Nanobody design against bacterial holo-[acyl-carrier-protein] synthase

Target sequence: MAVIGVGIDVCDLDRFAASMERTPGLRDRLFTPAEAARPLASLAARFAAKEALAKALGAPAGLAWHDAEVFSEESGRPRFDLRGTVRARADQLGVVHVHVSLSHDAGIASAVVVLES

Starting nanobody: QVQLQESGGGLVQAGGSLRLSCAASGNINSITAMGWYRQAPGKEREFVASILNKGNTLYADSVKGRFTISRDNAKNTVYLQMNSLKPEDTAVYYCAVFERLNPRTPFQLPYWGQGTQVTVSS

Computed backbone of the complex, before any changes:
């Protein structure tokens, strides 16, 4: 196994909240129905996770937001379910394993993504 | 705000070919990619192919080697050439356009057309 890519992103909770208010319907366009029901801080972390994933994939244009879903295992561990454009890009790079970690503190949500073959 | 018009669907025998077209009009200045999704009865919508303004293409594994996406930037039109069609390709095909949320992220917001039916008979 080899590391194919690493991405990190941070999301300011106040700026994220302002973006959601400024653009009605943006929540549903960024997040799947399963994701969209979560509290704002949880959504900011998932936004950071998707941004980190895109960076790890080499920042290609044309990735659809709903094609990268973050869900929690029963333990609370976050995981990605990749489909569509995101799955196709991951396969193009030979990605087999996707690791993600989320954190929230001091008004900041953060995420790191590691892609392995 | 963006209008999408798909055409080219229809009934074809297995092994045959069809060419889909989708023209985008209206507020198109922020479009950075165009593509196709499909939805068969009882299945979730699935990605088929996309093409960036710069010409880079992306294909679902199920269509690689059989389908070719292309784009005419002057006409804001995307084409999907579908060869070696199989009954499994039967679906409503939706044109998709992708609008940039911000310039620093590759993630985009898709807009969908009304769809065009493709039916592949065995």
């Amino acid at each position: 196994m080899a590391v194919i890519g690493v991405g990190i992103d941070v999301c300011d909770l106040d700026r994220f909240a302002a973006s959601m208010e400024r653009t009605p319907g943006l929540r549903d366009r960024l997040f799947t129905p399963a994701e969209a029901a979560r509290p704002l801080a949880s959504l900011a972390a998932r936004f950071a996770a998707k941004e980190a994933l895109a960076k790890a994939l080499g920042a290609p244009a044309g990735l659809a937001w709903h094609d990268a879903e973050v869900f929690s295992e029963e333990s609370g561990r976050p995981r990605f379910d990749l489909r569509g454009t995101v799955r196709a890009r991951a396969d193009q790079l030979g990605v087999v394993h996707v690791h993600v970690s989320l954190s929230h503190d001091a008004g900041i949500a953060s995420a790191v993504v590691v892609l392995e073959s | 705000q963006v209008q999408l018009q798909e055409s080219g669907g229809g009934l074809v025998q297995a092994g045959g070919s069809l060419r889909l077209s989708c023209a985008a009009s209206g507020n198109i200045n922020s479009i950075t990619a165009m593509g196709w999704y499909r939805q068969a009865p009882g299945k979730e919508r699935e990605f088929v192919a996309s093409i960036l303004n710069k010409g880079n293409t992306l294909y679902a594994d199920s269509v690689k080697g059989r389908f070719t996406i292309s784009r005419d930037n002057a006409k804001n039109t995307v084409y999907l050439q579908m060869n070696s069609l199989k009954p499994e390709d039967t679906a409503v095909y939706y044109c998709a356009v992708f609008e940039r949320l911000n310039p620093r992220t590759p993630f985009q917001l898709p807009y969908w057309g009304q769809g065009t039916q493709v039916t592949v008979s065995s």

The site on the synthase spans helices and loops. The nanobody's CDR3 lies along the target's A59 to A64 loop, placing its own F107 among target residues that include K50, A54, L63 and W65. CDR2 and the framework meet a second target patch, from G84 to Q92. Numbering is sequential along each chain, with no antibody scheme. All structures and binding outcomes here are computed predictions, not laboratory measurements. Each variant is compared with its parent, the best design so far, and changes always refer to the nanobody.

1. Problem: What does Q108->R do in CDR3? Solution: Computed binding goes down. Q108 rests against target G62 and shares a backbone hydrogen bond with target L63. With arginine, no reliable complex emerges, perhaps because a long, charged side chain fits poorly beside this loop.

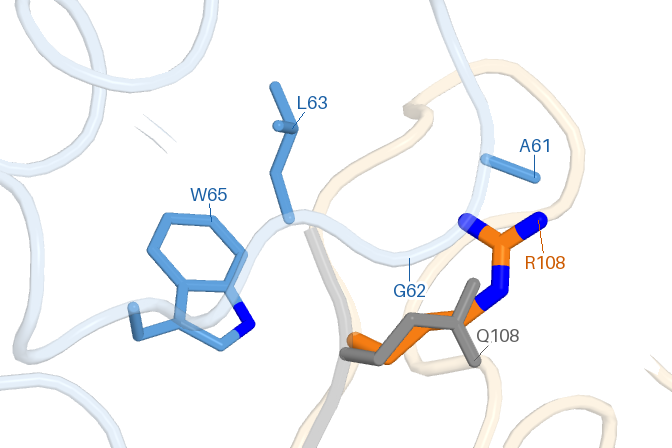
Q108->R, with the old side chain gray, the new one orange, and target A61, G62, L63 and W65 blue. These views use one predicted model apiece and draw its polar contacts as dashes; the text counts only contacts that most of the models share.

2. Problem: How does F98->Q in CDR3 fare? Solution: It is a predicted loss. F98 only grazes target G62 and A64, yet polar glutamine leaves the nanobody's placement uncertain. Such light contacts do not explain the result.

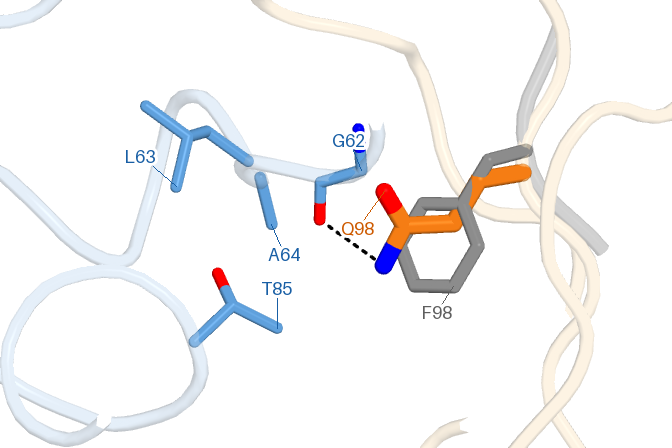
F98->Q beside target G62, L63, A64 and T85.

3. Problem: What follows from L58->A in CDR2? Solution: The change is predicted to be damaging. Leucine lies against target A88, R89 and Q92. Alanine probably cannot reach across this helix surface, and the variant has no dependable docking.

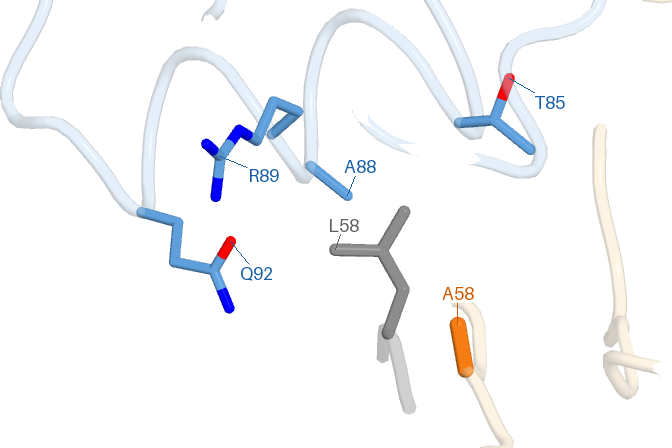
L58->A near target T85, A88, R89 and Q92.

4. Problem: And L58->M? Solution: Computed binding again goes down, with no clear bound arrangement. Methionine is also hydrophobic, so the target helix may need leucine's particular size and branched shape.

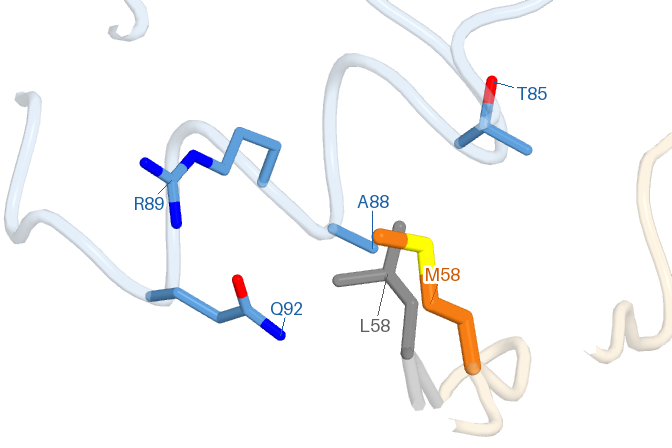
L58->M near target T85, A88, R89 and Q92.

5. Problem: What is the effect of E99->P/T105->S in CDR3? Solution: The pair gives a predicted loss. E99 has no lasting target contact, while T105 hydrogen-bonds to target E51. The variant cannot be placed reliably. Proline might distort the loop, but neither change is isolated.

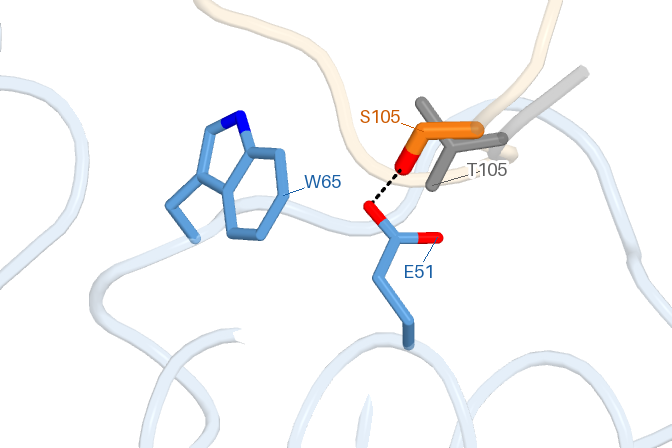
T105->S with target E51 and W65.

6. Problem: How does F98->K compare with the parent? Solution: It is predicted to be damaging. A flexible, charged chain replaces the ring near target G62 and A64, and the complex becomes uncertain. The ring may help support CDR3.

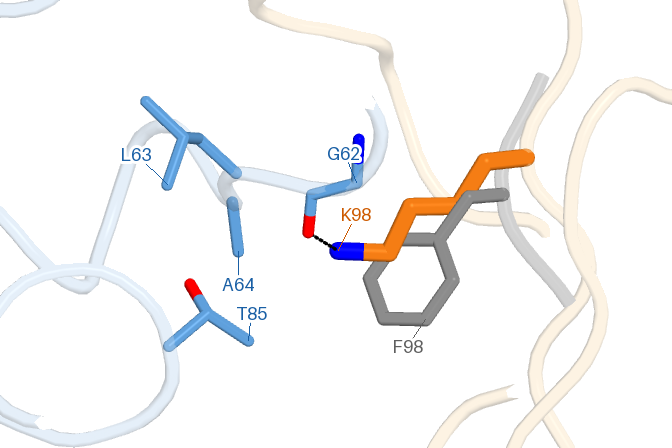
F98->K beside target G62, L63, A64 and T85.

7. Problem: What does A33->V do in CDR1? Solution: Computed binding goes down. Alanine just brushes target G62, and valine yields no trustworthy placement. Crowding by the branched side chain is one possible cause.

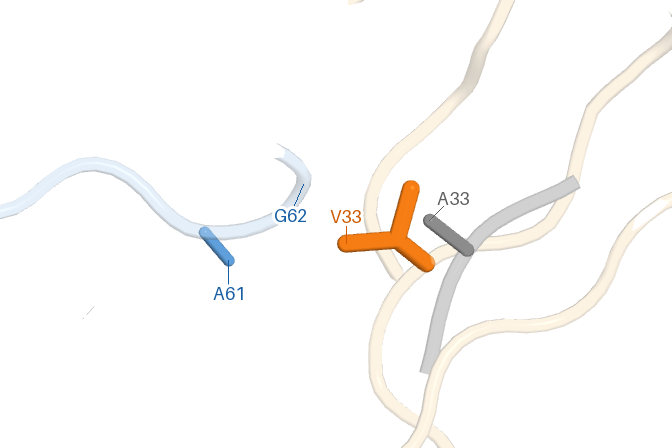
A33->V near target A61 and G62.

8. Problem: What comes of L101->Y/F107->A in CDR3? Solution: The result is a predicted loss. L101 touches target W65, and F107 nestles among target K50, A54, L63, A64, W65, A68 and V86. No convincing complex remains. Emptying that pocket is a plausible cause, though the tyrosine may contribute.

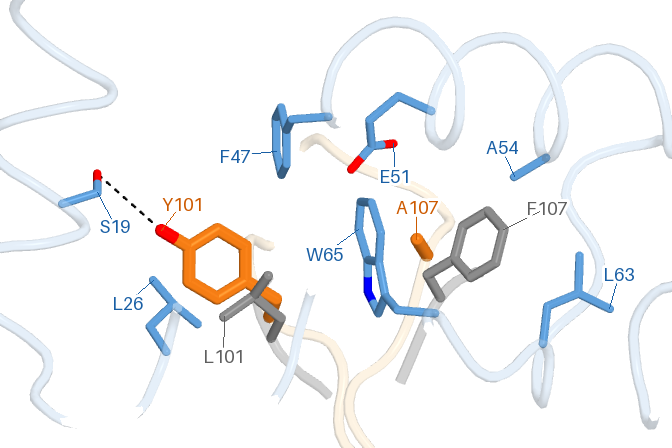
L101->Y/F107->A amid target L26, F47, E51, A54, L63 and W65.

9. Problem: How does F98->G fare? Solution: Computed binding goes down. Glycine removes the side chain near target G62 and A64, and docking is unresolved. As with glutamine and lysine, CDR3 may lose structural support.

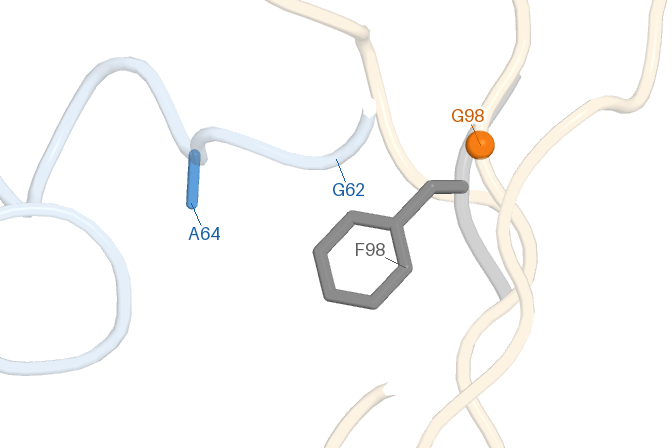
F98->G beside target G62 and A64.

10. Problem: What happens with T57->R in CDR2? Solution: Arginine is predicted to be damaging. Threonine only skims target Q92, so the contacts leave open why this variant lacks a reliable bound position.

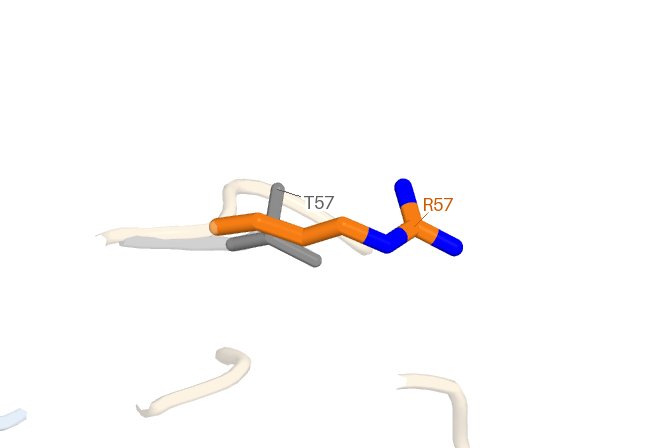
T57->R, with no target residue close enough to draw.

11. Problem: What does Q108->V do? Solution: It brings a predicted loss. The parent's backbone pairing with target L63 gives way to an uncertain complex. Valine is shorter than glutamine, but branches next to the backbone, where room may be scarce.

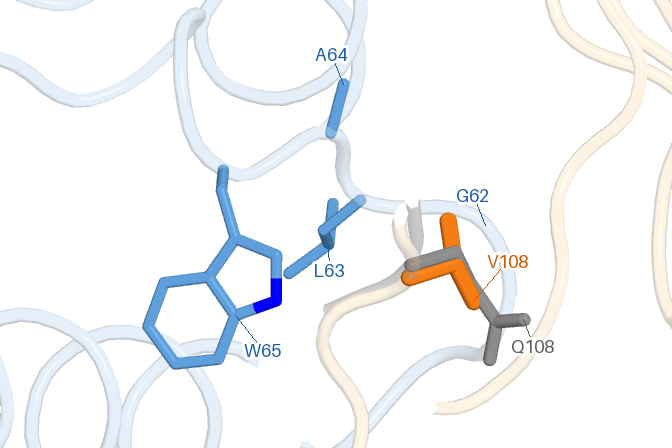
Q108->V alongside target G62, L63, A64 and W65.

12. Problem: And Q108->A? Solution: Computed binding goes up, and this variant becomes the parent. Alanine gives up the packing against target G62, keeps the backbone hydrogen bond with target L63 and adds another with W65. Nanobody P110 also settles against target A64. Given the arginine and valine results, a small side chain probably lets the two backbones pair more closely.

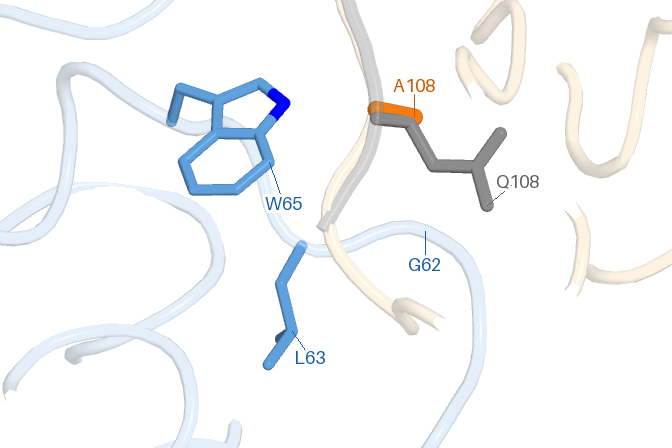
Q108->A alongside target G62, L63 and W65.

13. Problem: How does F107->M fare? Solution: It is predicted to be advantageous and is carried forward. Methionine retains target K50, A54, L63 and W65, loses A64, A68 and V86, and engages E51 through packing and a backbone hydrogen bond. Nanobody T32 now meets target A61, and nanobody L101 meets target F47. Nanobody T105 trades its hydrogen bond to E51 for packing, while P106 loses backbone bonds to target G62 and L63. A flexible hydrophobic chain seems to let the loop reseat while filling the pocket.

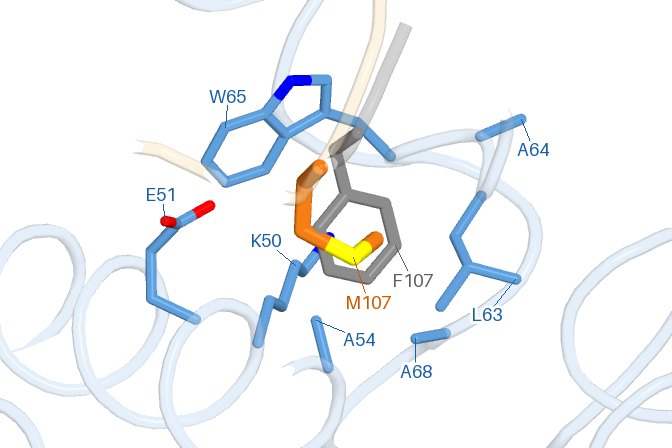
F107->M among target K50, E51, A54, L63 and W65.

14. Problem: What is the effect of F98->Y? Solution: It is a predicted loss. In this parent F98 lies against target G62 and T85, and tyrosine does the same. The contacts show no cause, though the added hydroxyl may be costly to bury.

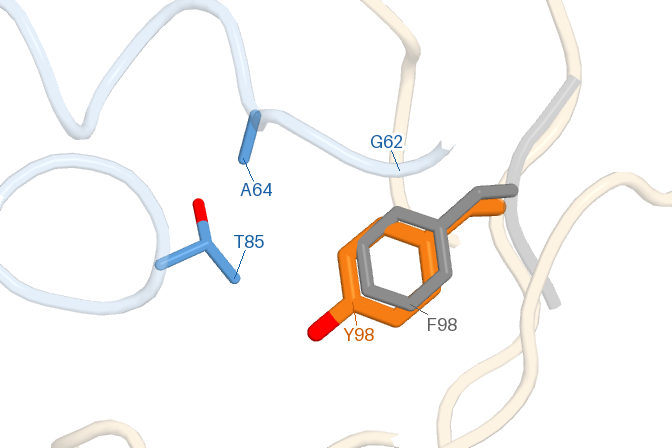
F98->Y beside target G62, A64 and T85.

15. Problem: What does E99->I do? Solution: It gives a predicted gain and joins the parent. Neither residue holds a steady target contact, and nanobody T32 loses its packing against target A61. The contacts do not explain the gain, which might reflect loop shape or the removed charge.

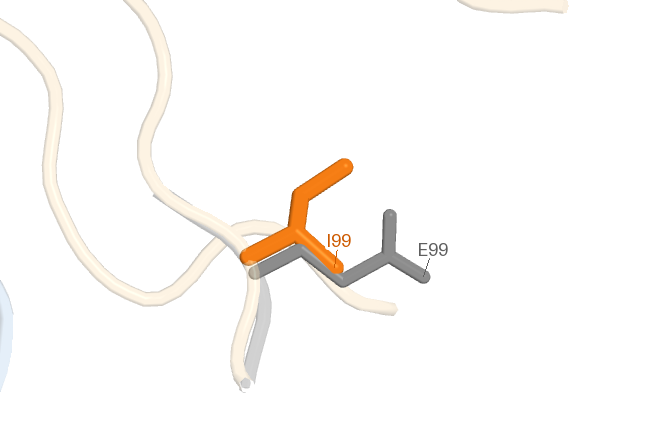
E99->I, with no target residue close enough to draw.

16. Problem: What follows from T32->Y/R100->M, in CDR1 and CDR3? Solution: Computed binding goes down sharply. T32 lightly touches target A61 and G62, as R100 does target A59, P60 and A61. The variant has no credible docking. Added bulk or lost charge could be responsible, and the two cannot be separated.

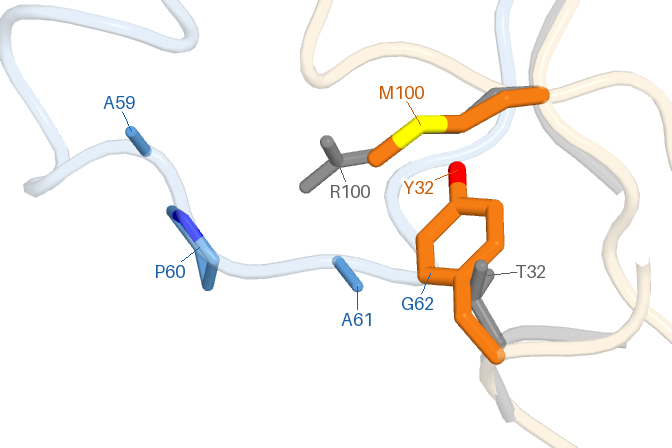
T32->Y/R100->M near target A59, P60, A61 and G62.

17. Problem: How does T105->L compare with the parent? Solution: It is predicted to be tolerated, and the parent stays. Leucine keeps the contact with target E51 and reaches target F47. However, backbone hydrogen bonds from nanobody M107 to target E51 and nanobody P110 to target R29 disappear, possibly cancelling the extra packing.

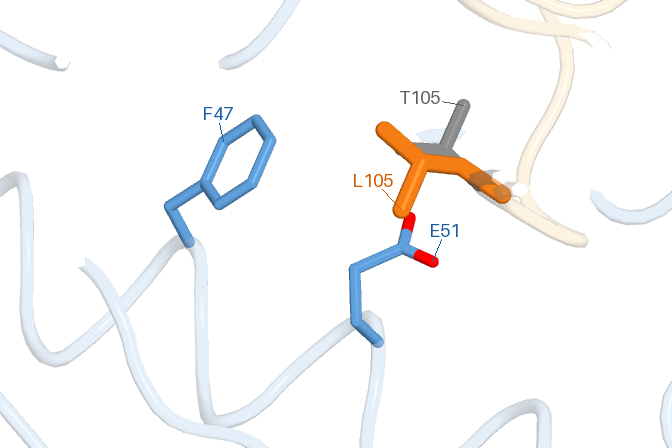
T105->L with target F47 and E51.

18. Problem: What comes of P106->F/L109->I in CDR3? Solution: Together they give a predicted gain, and both are kept. Proline touched target A54 and A59, whereas phenylalanine covers target E51, K55 and A59, and its backbone hydrogen-bonds to E51. Isoleucine keeps target R29 but leaves W65. Nanobody M107 gains a backbone bond to target W65 and stops packing against E51, and nanobody P110 loses its bond to target R29. Replacing proline frees a backbone NH, which may help, but neither change earns the credit alone.

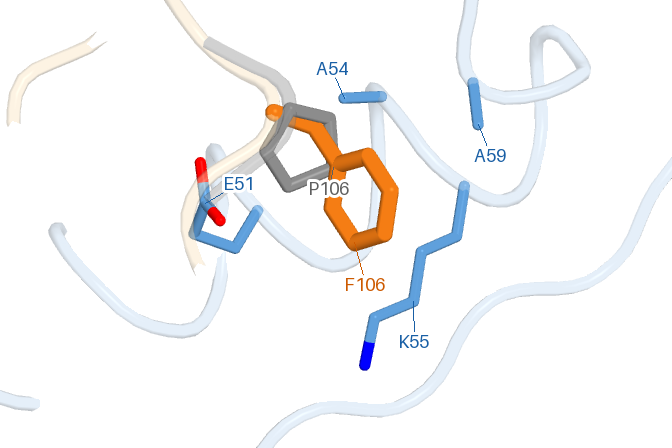
P106->F near target E51, A54, K55 and A59.

19. Problem: What does F106->V/I109->M do? Solution: Computed binding is about unchanged, so the parent stays. Valine keeps the backbone bond to target E51 and the contact with A59, trading packing against E51 and K55 for A54. Methionine touches target R29, L30 and W65. Nanobody L101 and T105 gain target W65, while L101 leaves target L30. These exchanges may balance out.

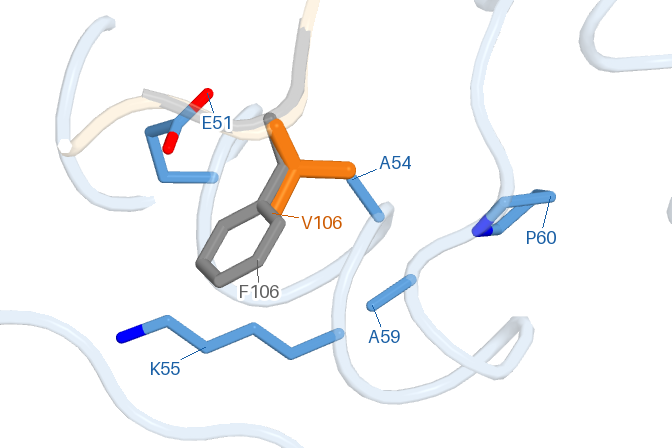
F106->V near target E51, A54, K55, A59 and P60.

The best design is variant 18, carrying E99->I/P106->F/F107->M/Q108->A/L109->I. It shows a large predicted gain over the start, with a confidently modelled interface.

Final nanobody: QVQLQESGGGLVQAGGSLRLSCAASGNINSITAMGWYRQAPGKEREFVASILNKGNTLYADSVKGRFTISRDNAKNTVYLQMNSLKPEDTAVYYCAVFIRLNPRTFMAIPYWGQGTQVTVSS

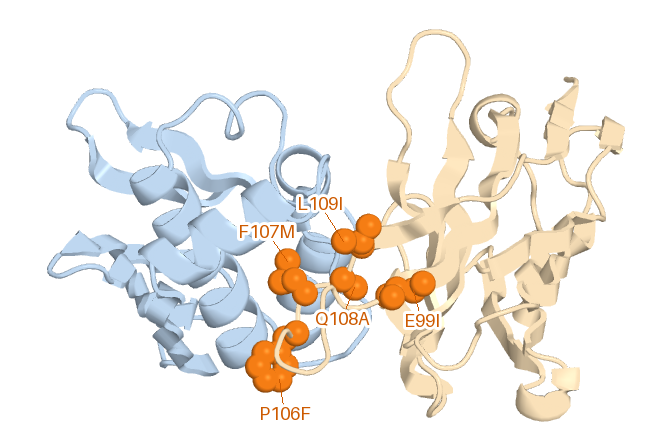
The final complex, with the target pale blue, the nanobody pale orange and the changed side chains as orange spheres.

Against this target, the predictions favor a CDR3 whose backbone hydrogen-bonds to target E51, L63 and W65. That goes with small alanine at nanobody position 108, flexible hydrophobic methionine at 107, and nonpolar residues at 106 and 109, where phenylalanine with isoleucine and valine with methionine fare alike. Position 105 accepts threonine or leucine, and isoleucine is favored over glutamate at 99 despite making no steady contact.

Around this core, nanobody L101 meets target L30 and F47, and nanobody Y111 hydrogen-bonds to target R29. The second patch is held by nanobody F47 on target G84 and T85, and nanobody L58 on target A88 and R89. The predictions favor keeping the nanobody's L58, F98, A33 and T57. They disfavor arginine or valine at 108 and the pairs E99->P/T105->S, L101->Y/F107->A and especially T32->Y/R100->M.